Q: The target is the tRNA threonylcarbamoyladenosine biosynthesis protein TsaE from Bacteroidota.

Target sequence: MPTASIEVSHLSELPQLAKEVIDLAKPAKILLFKGDLGSGKTTLIKNICNFLNVNEEVTSPTFSLVNQYENKEGEKIYHFDLYRLESLEEALDIGFEEYLDSGNWCLIEWPEIAEELIDGDHLIVEIKVVGEQRIVNISKQN

Starting minibinder: MSEIEIKMLQIKIFFAEIEIIELAGDKSREAKFAIKDYYDMIEELIVQIYNLEEEEARESGGGGSPNTPADAYWRLR

Predicted starting complex, target first:
């Protein structure tokens, strides 16, 4: 059972959703974003980064697999997009576990292939498109 | 003009959607990644439209309006 299930119909609802996700993700700061192409994972991440006071343009990483941002408070935010990842070994090669152990924010799109490397507390955010709405299921994992 | 900019962004979305349809039967890795890139492009374009709609609403002195072009794209995805 998810910790929360939230219906989203308008883009204007994303700032409030981002705030709730941030509050639920602390203190672990590791978030896994699941959902089909076009479900809005990156758009939600942009809103999260905005609430975290990141002033840089937030876009999904491509060949690098990870982008790093810094907020005004000096916290680092690691934004992963693992869509192009072909094996667990590739995740290990980029030092994925070191990012997870850093104590910084880890916002991970397409986490499934590397999910077994995540054995501490984290939050799963799943976006399902249902008709003209999105259902956002938020689950704490211990 | 924001209206013209929004229409140009909508045209870009339309062509990106056509490219996705044309790629849908191609199961190669290249097609898979191209489809992902077009979906990412569409998401960025929707956000750009949303930002222009918000800017236009502020300049007109009114609040935002539901059922705008950006919301329409958001609901149909």

A: All structures and binding outcomes here are computed predictions, not experimental findings.

Q: The starting design is the incumbent, the best so far. How do the binder edits K36E and E43M rate against it?

A: Very harmful, by prediction. No reliable bound structure emerges. In the incumbent's second helix, K36 forms a salt bridge with target D81, while E43 hydrogen-bonds to target T43. Glutamate at 36 would probably repel D81, and methionine cannot replace those hydrogen bonds.

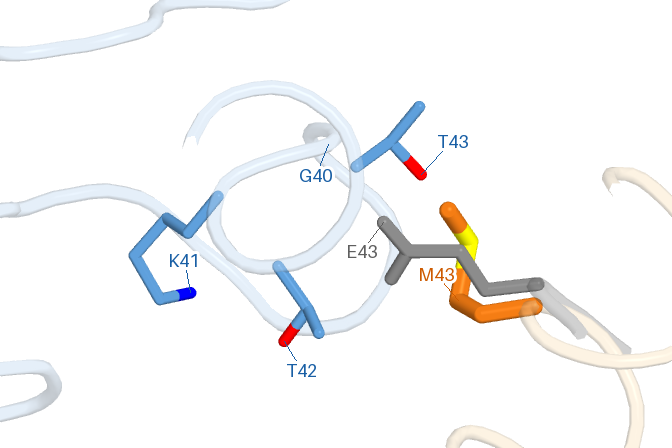
E43M near target G40, K41, T42 and T43, overlaid on the earlier pose, with the old side chain gray, the new orange and the target blue. These views use one predicted model apiece and draw its polar contacts as dashes; the text follows the consensus of the predictions, so the two can differ.

Q: True or false: a variant with K36H and D71N binds about as well as the incumbent.

A: False; it is predicted to bind worse. H36 trades the salt bridge to target D81 for a hydrogen bond and leaves target W110. In the third helix, N71 still bonds to the backbone of target L11 but loses the hydrogen bond to H10. Either change could contribute.

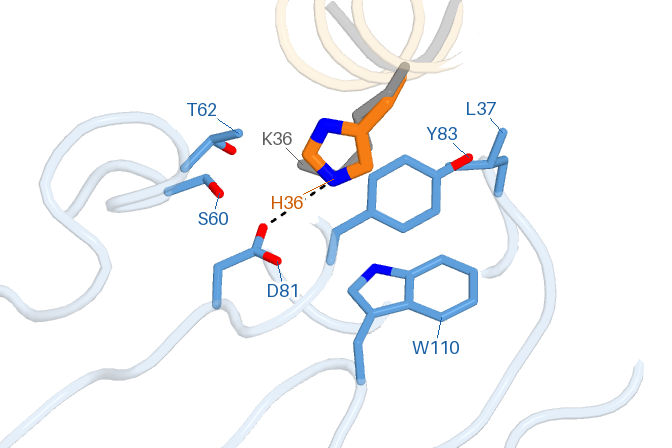
K36H among target L37, D81, Y83 and W110.

Q: Does K36H with R77L outperform the incumbent?

A: No, predicted binding is on par. H36 makes the same trade, while L77, at the binder's tail, settles against target G38, which arginine only grazed. Binder R75 also gains a salt bridge to target E132. These gains may offset a cost from histidine.

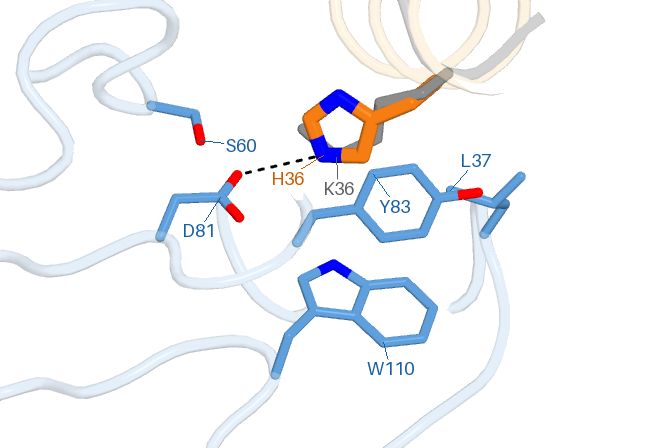
K36H beside target L37, S60, D81 and Y83.

Q: Where does K36R with E43F rank?

A: Far below the incumbent in the predictions, with no dependable binding arrangement. Arginine keeps the positive charge but is bulkier, and phenylalanine puts a nonpolar ring where glutamate bonded to target T43. Their effects cannot be separated.

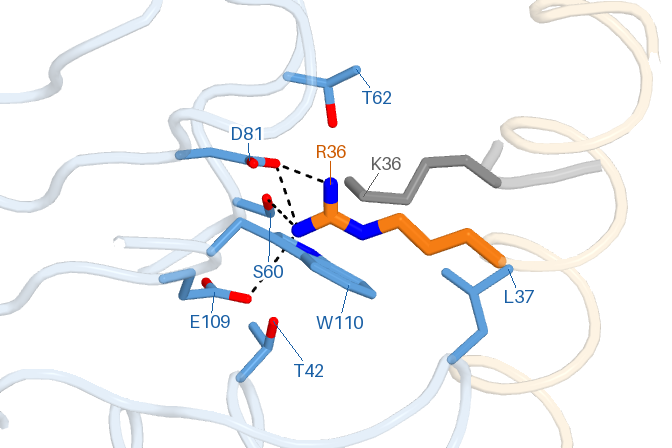
K36R near target L37, D81, E109 and W110.

Q: Rate K32E, K36H, D71N and W74Y together.

A: Strongly harmful, the predictions suggest. Binder E32 largely withdraws from target Y83, and H36 and N71 repeat their earlier losses. In the third helix, the smaller Y74 shifts from target L14, G40 and T43 toward V8 and S9. Both helices lose contacts, which a new hydrogen bond from binder R75 to target H10 apparently cannot make up for.

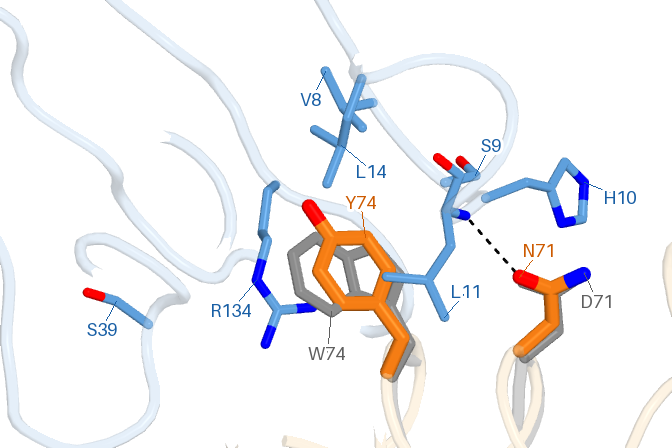
W74Y and D71N beside target S9, H10, L11 and R134.

Q: True or false: D37E, Y39I, Y50T and R77W leave binding about equal.

A: False; modelled binding is worse. Binder E37, I39 and T50 keep their respective target partners, R84, L37 and L11, while W77 only skims the surface. The cost may be indirect: binder E43 leaves target G40, D71 loses its hydrogen bond to target H10, and W74 leaves target L14.

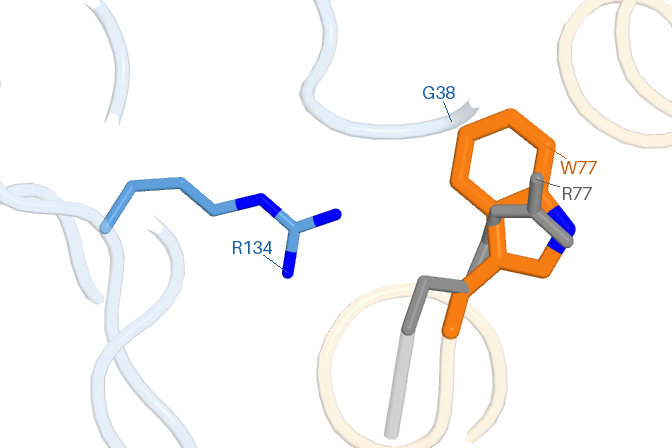
R77W near target G38 and R134.

Q: Is it correct that R75N with R77T beats the incumbent?

A: No, the two are predicted to be comparable. Binder N75 stays against target E132 and adds a hydrogen bond to the S9 backbone. T77 bonds to target R134 and the G38 backbone. Such exposed bonds compete with water, which may explain why they bring no gain.

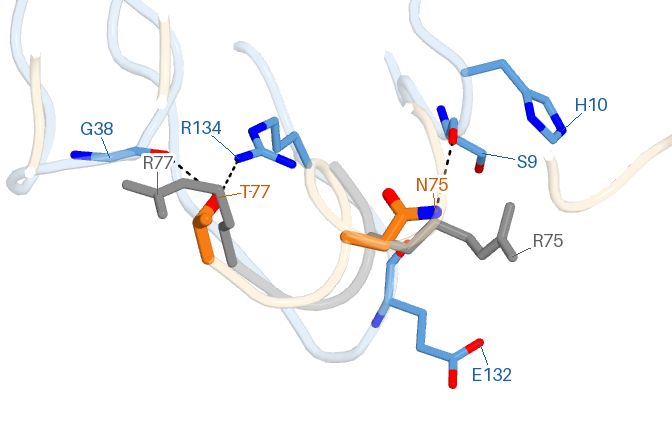
R75N and R77T with target S9, G38, E132 and R134.

Q: How should G62E with R77L be ranked?

A: Above the incumbent in predicted binding, so both edits are carried forward. Binder L77 again rests on target G38, where the absence of a side chain leaves room for leucine. Position 62, in a binder loop, has no lasting target contact before or after. The added packing may help, but neither edit is tested alone.

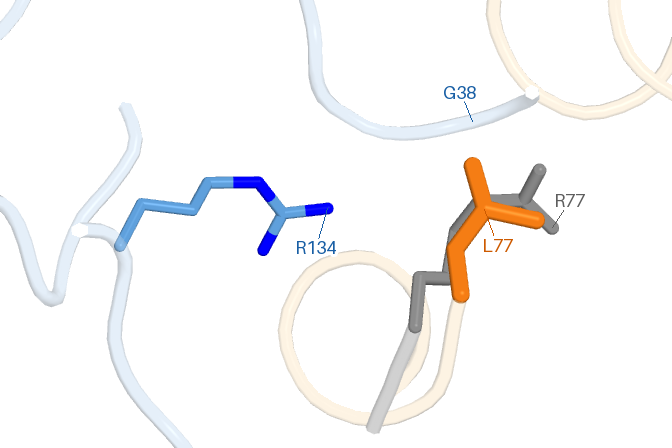
R77L beside target G38 and R134.

Q: How do Y39W and E43D rate as edits to this incumbent?

A: Very damaging, according to the model. Binder W39 extends from target L37 onto G38, while binder L77 loses its place there. D43 keeps its charge but loses the hydrogen bonds to target T43 and the packing on G40. Aspartate is plausibly too short, although the larger ring at 39 may share the blame.

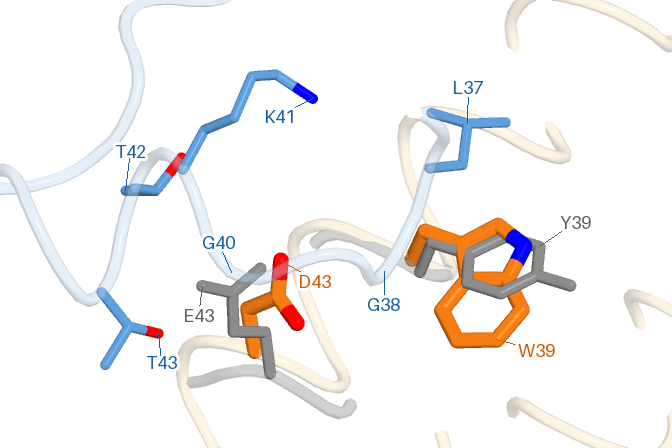
E43D and Y39W along target L37, G38, G40 and T43.

Q: True or false: the W74Y, R75N variant and the incumbent bind about equally.

A: False; weaker binding is predicted. Binder Y74 retains target L11 and R134 but gives up L14, G40 and T43. N75 exchanges the salt bridge with target E132 for hydrogen bonds to the backbones of S9 and E132. The reduced packing and lost charge pair are both possible causes.

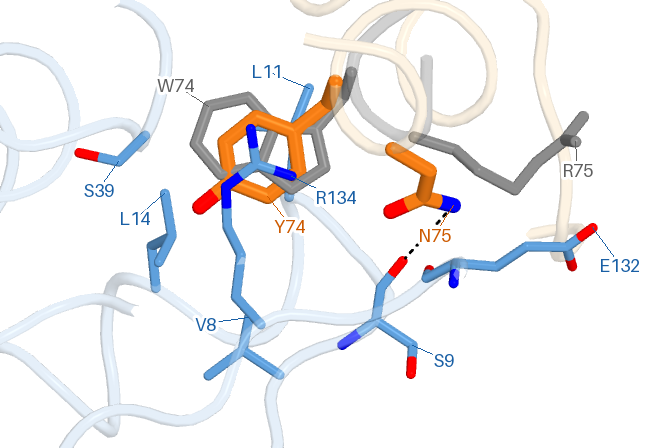
W74Y and R75N near target S9, L11, E132 and R134.

Q: Do K36R, D37S, E43K and P66K outperform the incumbent?

A: No, predicted binding falls far short, and no credible complex is found. Serine at 37 cannot keep the salt bridge to target R84. Lysine at 43 is a poor match for the backbone of target T43, whose amide likely favors an acceptor. Position 36 also grows bulkier, while P66, in the binder's loop, had only brushed target H10.

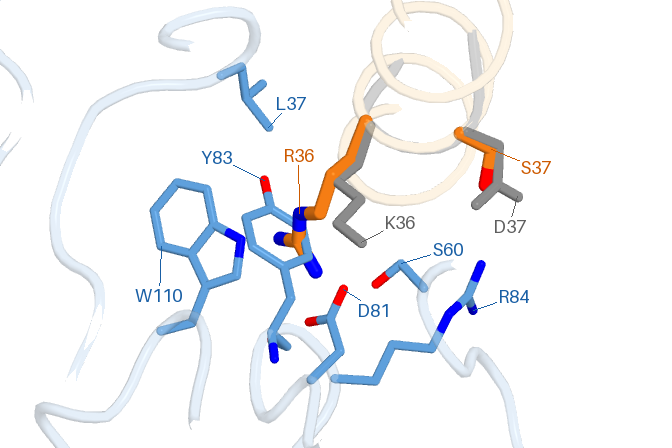
K36R and D37S overlaid on the earlier pose, near target D81, Y83 and R84.

Q: Rank the variant with K32R, I35T, K36Y and Y39K.

A: Below the incumbent, as computed. Binder Y36 lies against target L37, Y83 and W110, but offers D81 a hydrogen bond in place of a salt bridge. R32 loosens from target Y83, T35 loses a marginal contact, and K39 stays on target L37. Binder E43 and W74 both leave target G40, so the edits may shift how the binder sits.

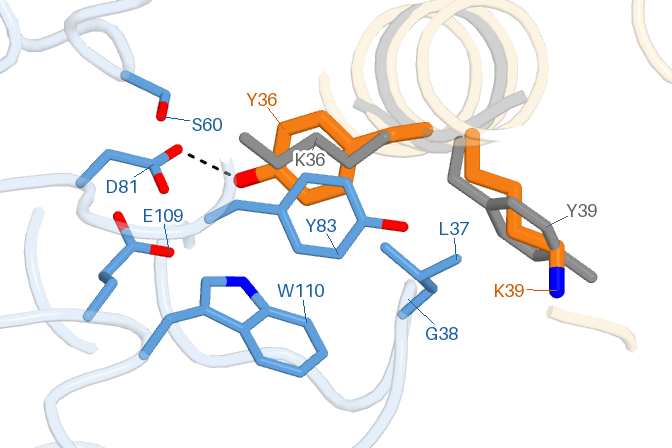
K36Y and Y39K among target L37, D81, Y83 and W110.

Q: What is the rating for K32E, F33I, K36H and W74Y?

A: Severely harmful, by prediction. Binder I33 still covers target Y83 and R84, but E32 pulls away from Y83 and H36 forfeits the salt bridge to D81. Y74 loses target L14, G40 and T43, and binder E43 no longer nestles against T43. These scattered losses seem to outweigh new hydrogen bonds from binder R29 and D40.

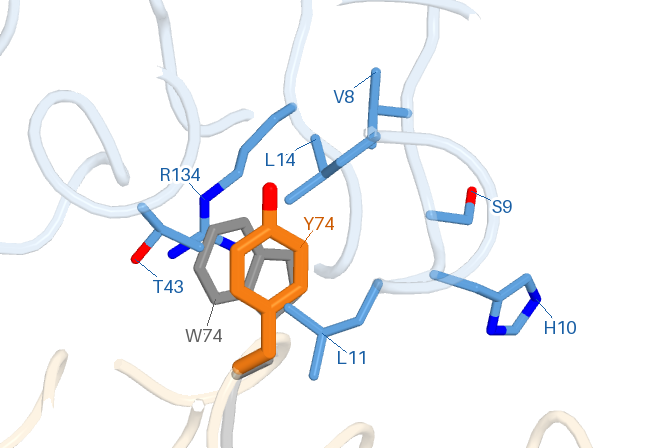
W74Y near target L11, L14, T43 and R134.

Q: True or false: E44I with W74Y matches the incumbent.

A: False; it is expected to bind worse. Isoleucine at binder position 44 removes a likely repulsion with target E57, but also the salt bridge to target K46. Y74 picks up target H10 while losing L14, G40 and T43. Either edit could be responsible.

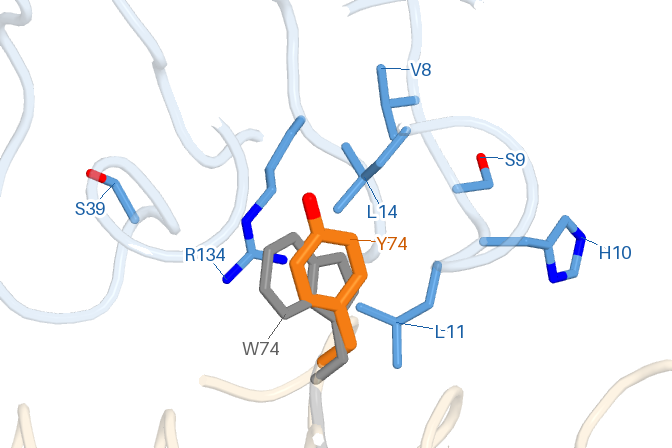
W74Y beside target H10, L11, L14 and R134.

Q: Is it correct that V47S, G64V, W74Y and L76A outperform the incumbent?

A: Correct, in the predictions, and the variant becomes the incumbent with all these edits. Binder S47 contacts target K46, where valine touched T43. This time Y74 keeps target L14 alongside L11 and R134 and adds H10, though it leaves G40 and T43. Binder E43 gains packing and a backbone hydrogen bond with target T42. Positions 64 and 76 remain off the interface. The smaller residues may let the binder settle more closely, but no single edit can be credited.

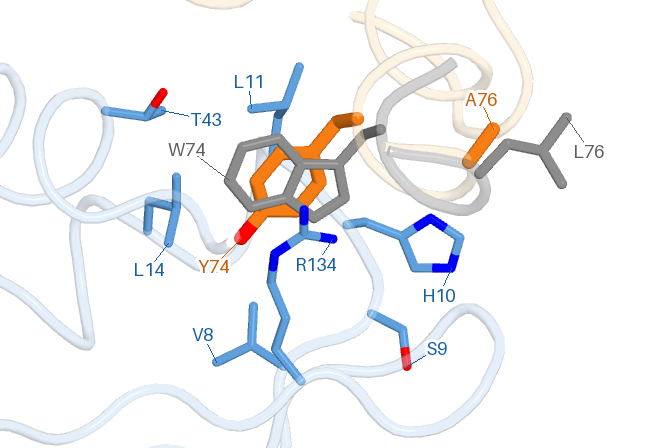
W74Y and L76A, shown with target H10, L11, L14 and R134.

Q: Where do R29P, K32I, K36Y and D71S place against that incumbent?

A: Far below it in predicted binding, without a trustworthy docked structure. The edits remove the charges that paired binder R29 with target E86 and K36 with target D81. Proline may also distort the second helix, isoleucine may fit target Y83 differently, and serine may not reach target H10 and L11.

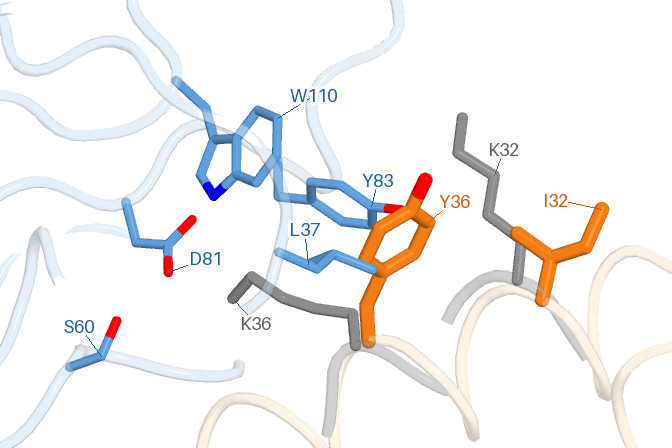
K36Y and K32I overlaid on the earlier pose, near target D81, Y83 and W110.

Q: Rate R29H, D40L, E44D and D71F.

A: Very harmful in the model, which cannot place the binder with confidence. Histidine is a doubtful substitute in the salt bridge to target E86, and phenylalanine cannot make D71's hydrogen bonds to target H10 and L11. Leucine at 40 removes a like-charge pairing with target D81, but puts a greasy group in polar surroundings. D44 keeps its charge with less reach.

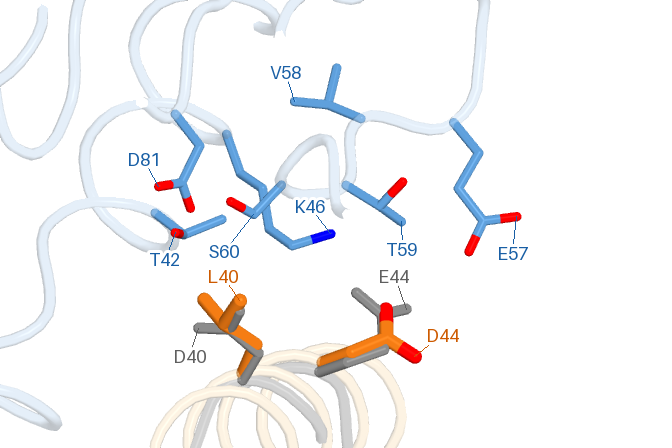
E44D and D40L overlaid on the earlier pose, near target K46, E57, S60 and D81.

Q: True or false: Y39F, D40N, E44D and Y74L give about the same binding as the incumbent.

A: False; predicted binding is much worse. Binder F39 and D44 keep their partners, and N40 removes the like charge beside target D81. However, L74 loses target L14, binder S47 leaves target K46, and R75 loses its salt bridge to target E132. The missing aromatic ring at 74 may matter, but the contacts do not fully explain so large a drop.

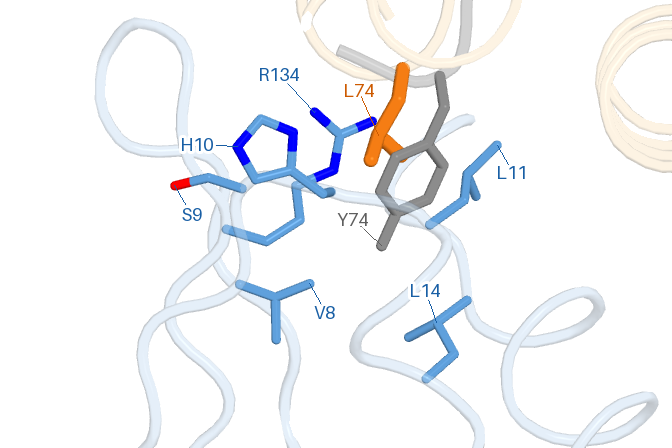
Y74L beside target H10, L11, L14 and R134.

Q: Which design comes out best overall?

A: The one carrying V47S, G62E, G64V, W74Y, L76A and R77L. It is predicted to bind better than the start, with a confidently modelled interface.

Its sequence: MSEIEIKMLQIKIFFAEIEIIELAGDKSREAKFAIKDYYDMIEELISQIYNLEEEEARESGEGVSPNTPADAYYRAL

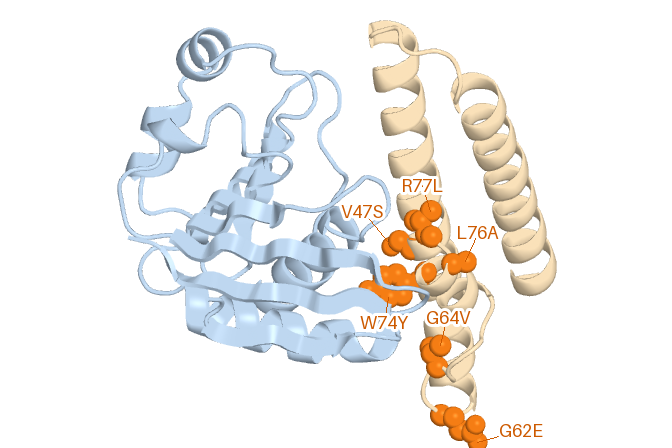
The whole final complex, with the target pale blue, the binder pale orange and side chains that differ from the start as orange spheres.

Q: What does this target want from a binder?

A: The predictions favor a second helix with complementary charges: K36 for target D81, R29 for target E86, and acids at 37 and 44 for target R84 and K46. Binder K32 and F33 cover target Y83, and Y39 covers target L37. Glutamate at 43 appears to have the length and chemistry to bond with target T42 and T43. Every variant replacing it fares far worse, though always alongside other edits.

On the third helix, they favor D71 bonding to target H10 and L11, and an aromatic residue at 74 reaching target L11, L14 and R134. Tyrosine works there in the best design but appears in several poorer ones, so its surroundings seem to matter. Binder R75 pairs with target E132, and L77 suits target G38.

The predictions discourage shortening E43 or removing its charge, putting an acid at 32 or 36, and giving up D71's hydrogen bonds. Because edits come in groups, these are preferences inferred from combinations.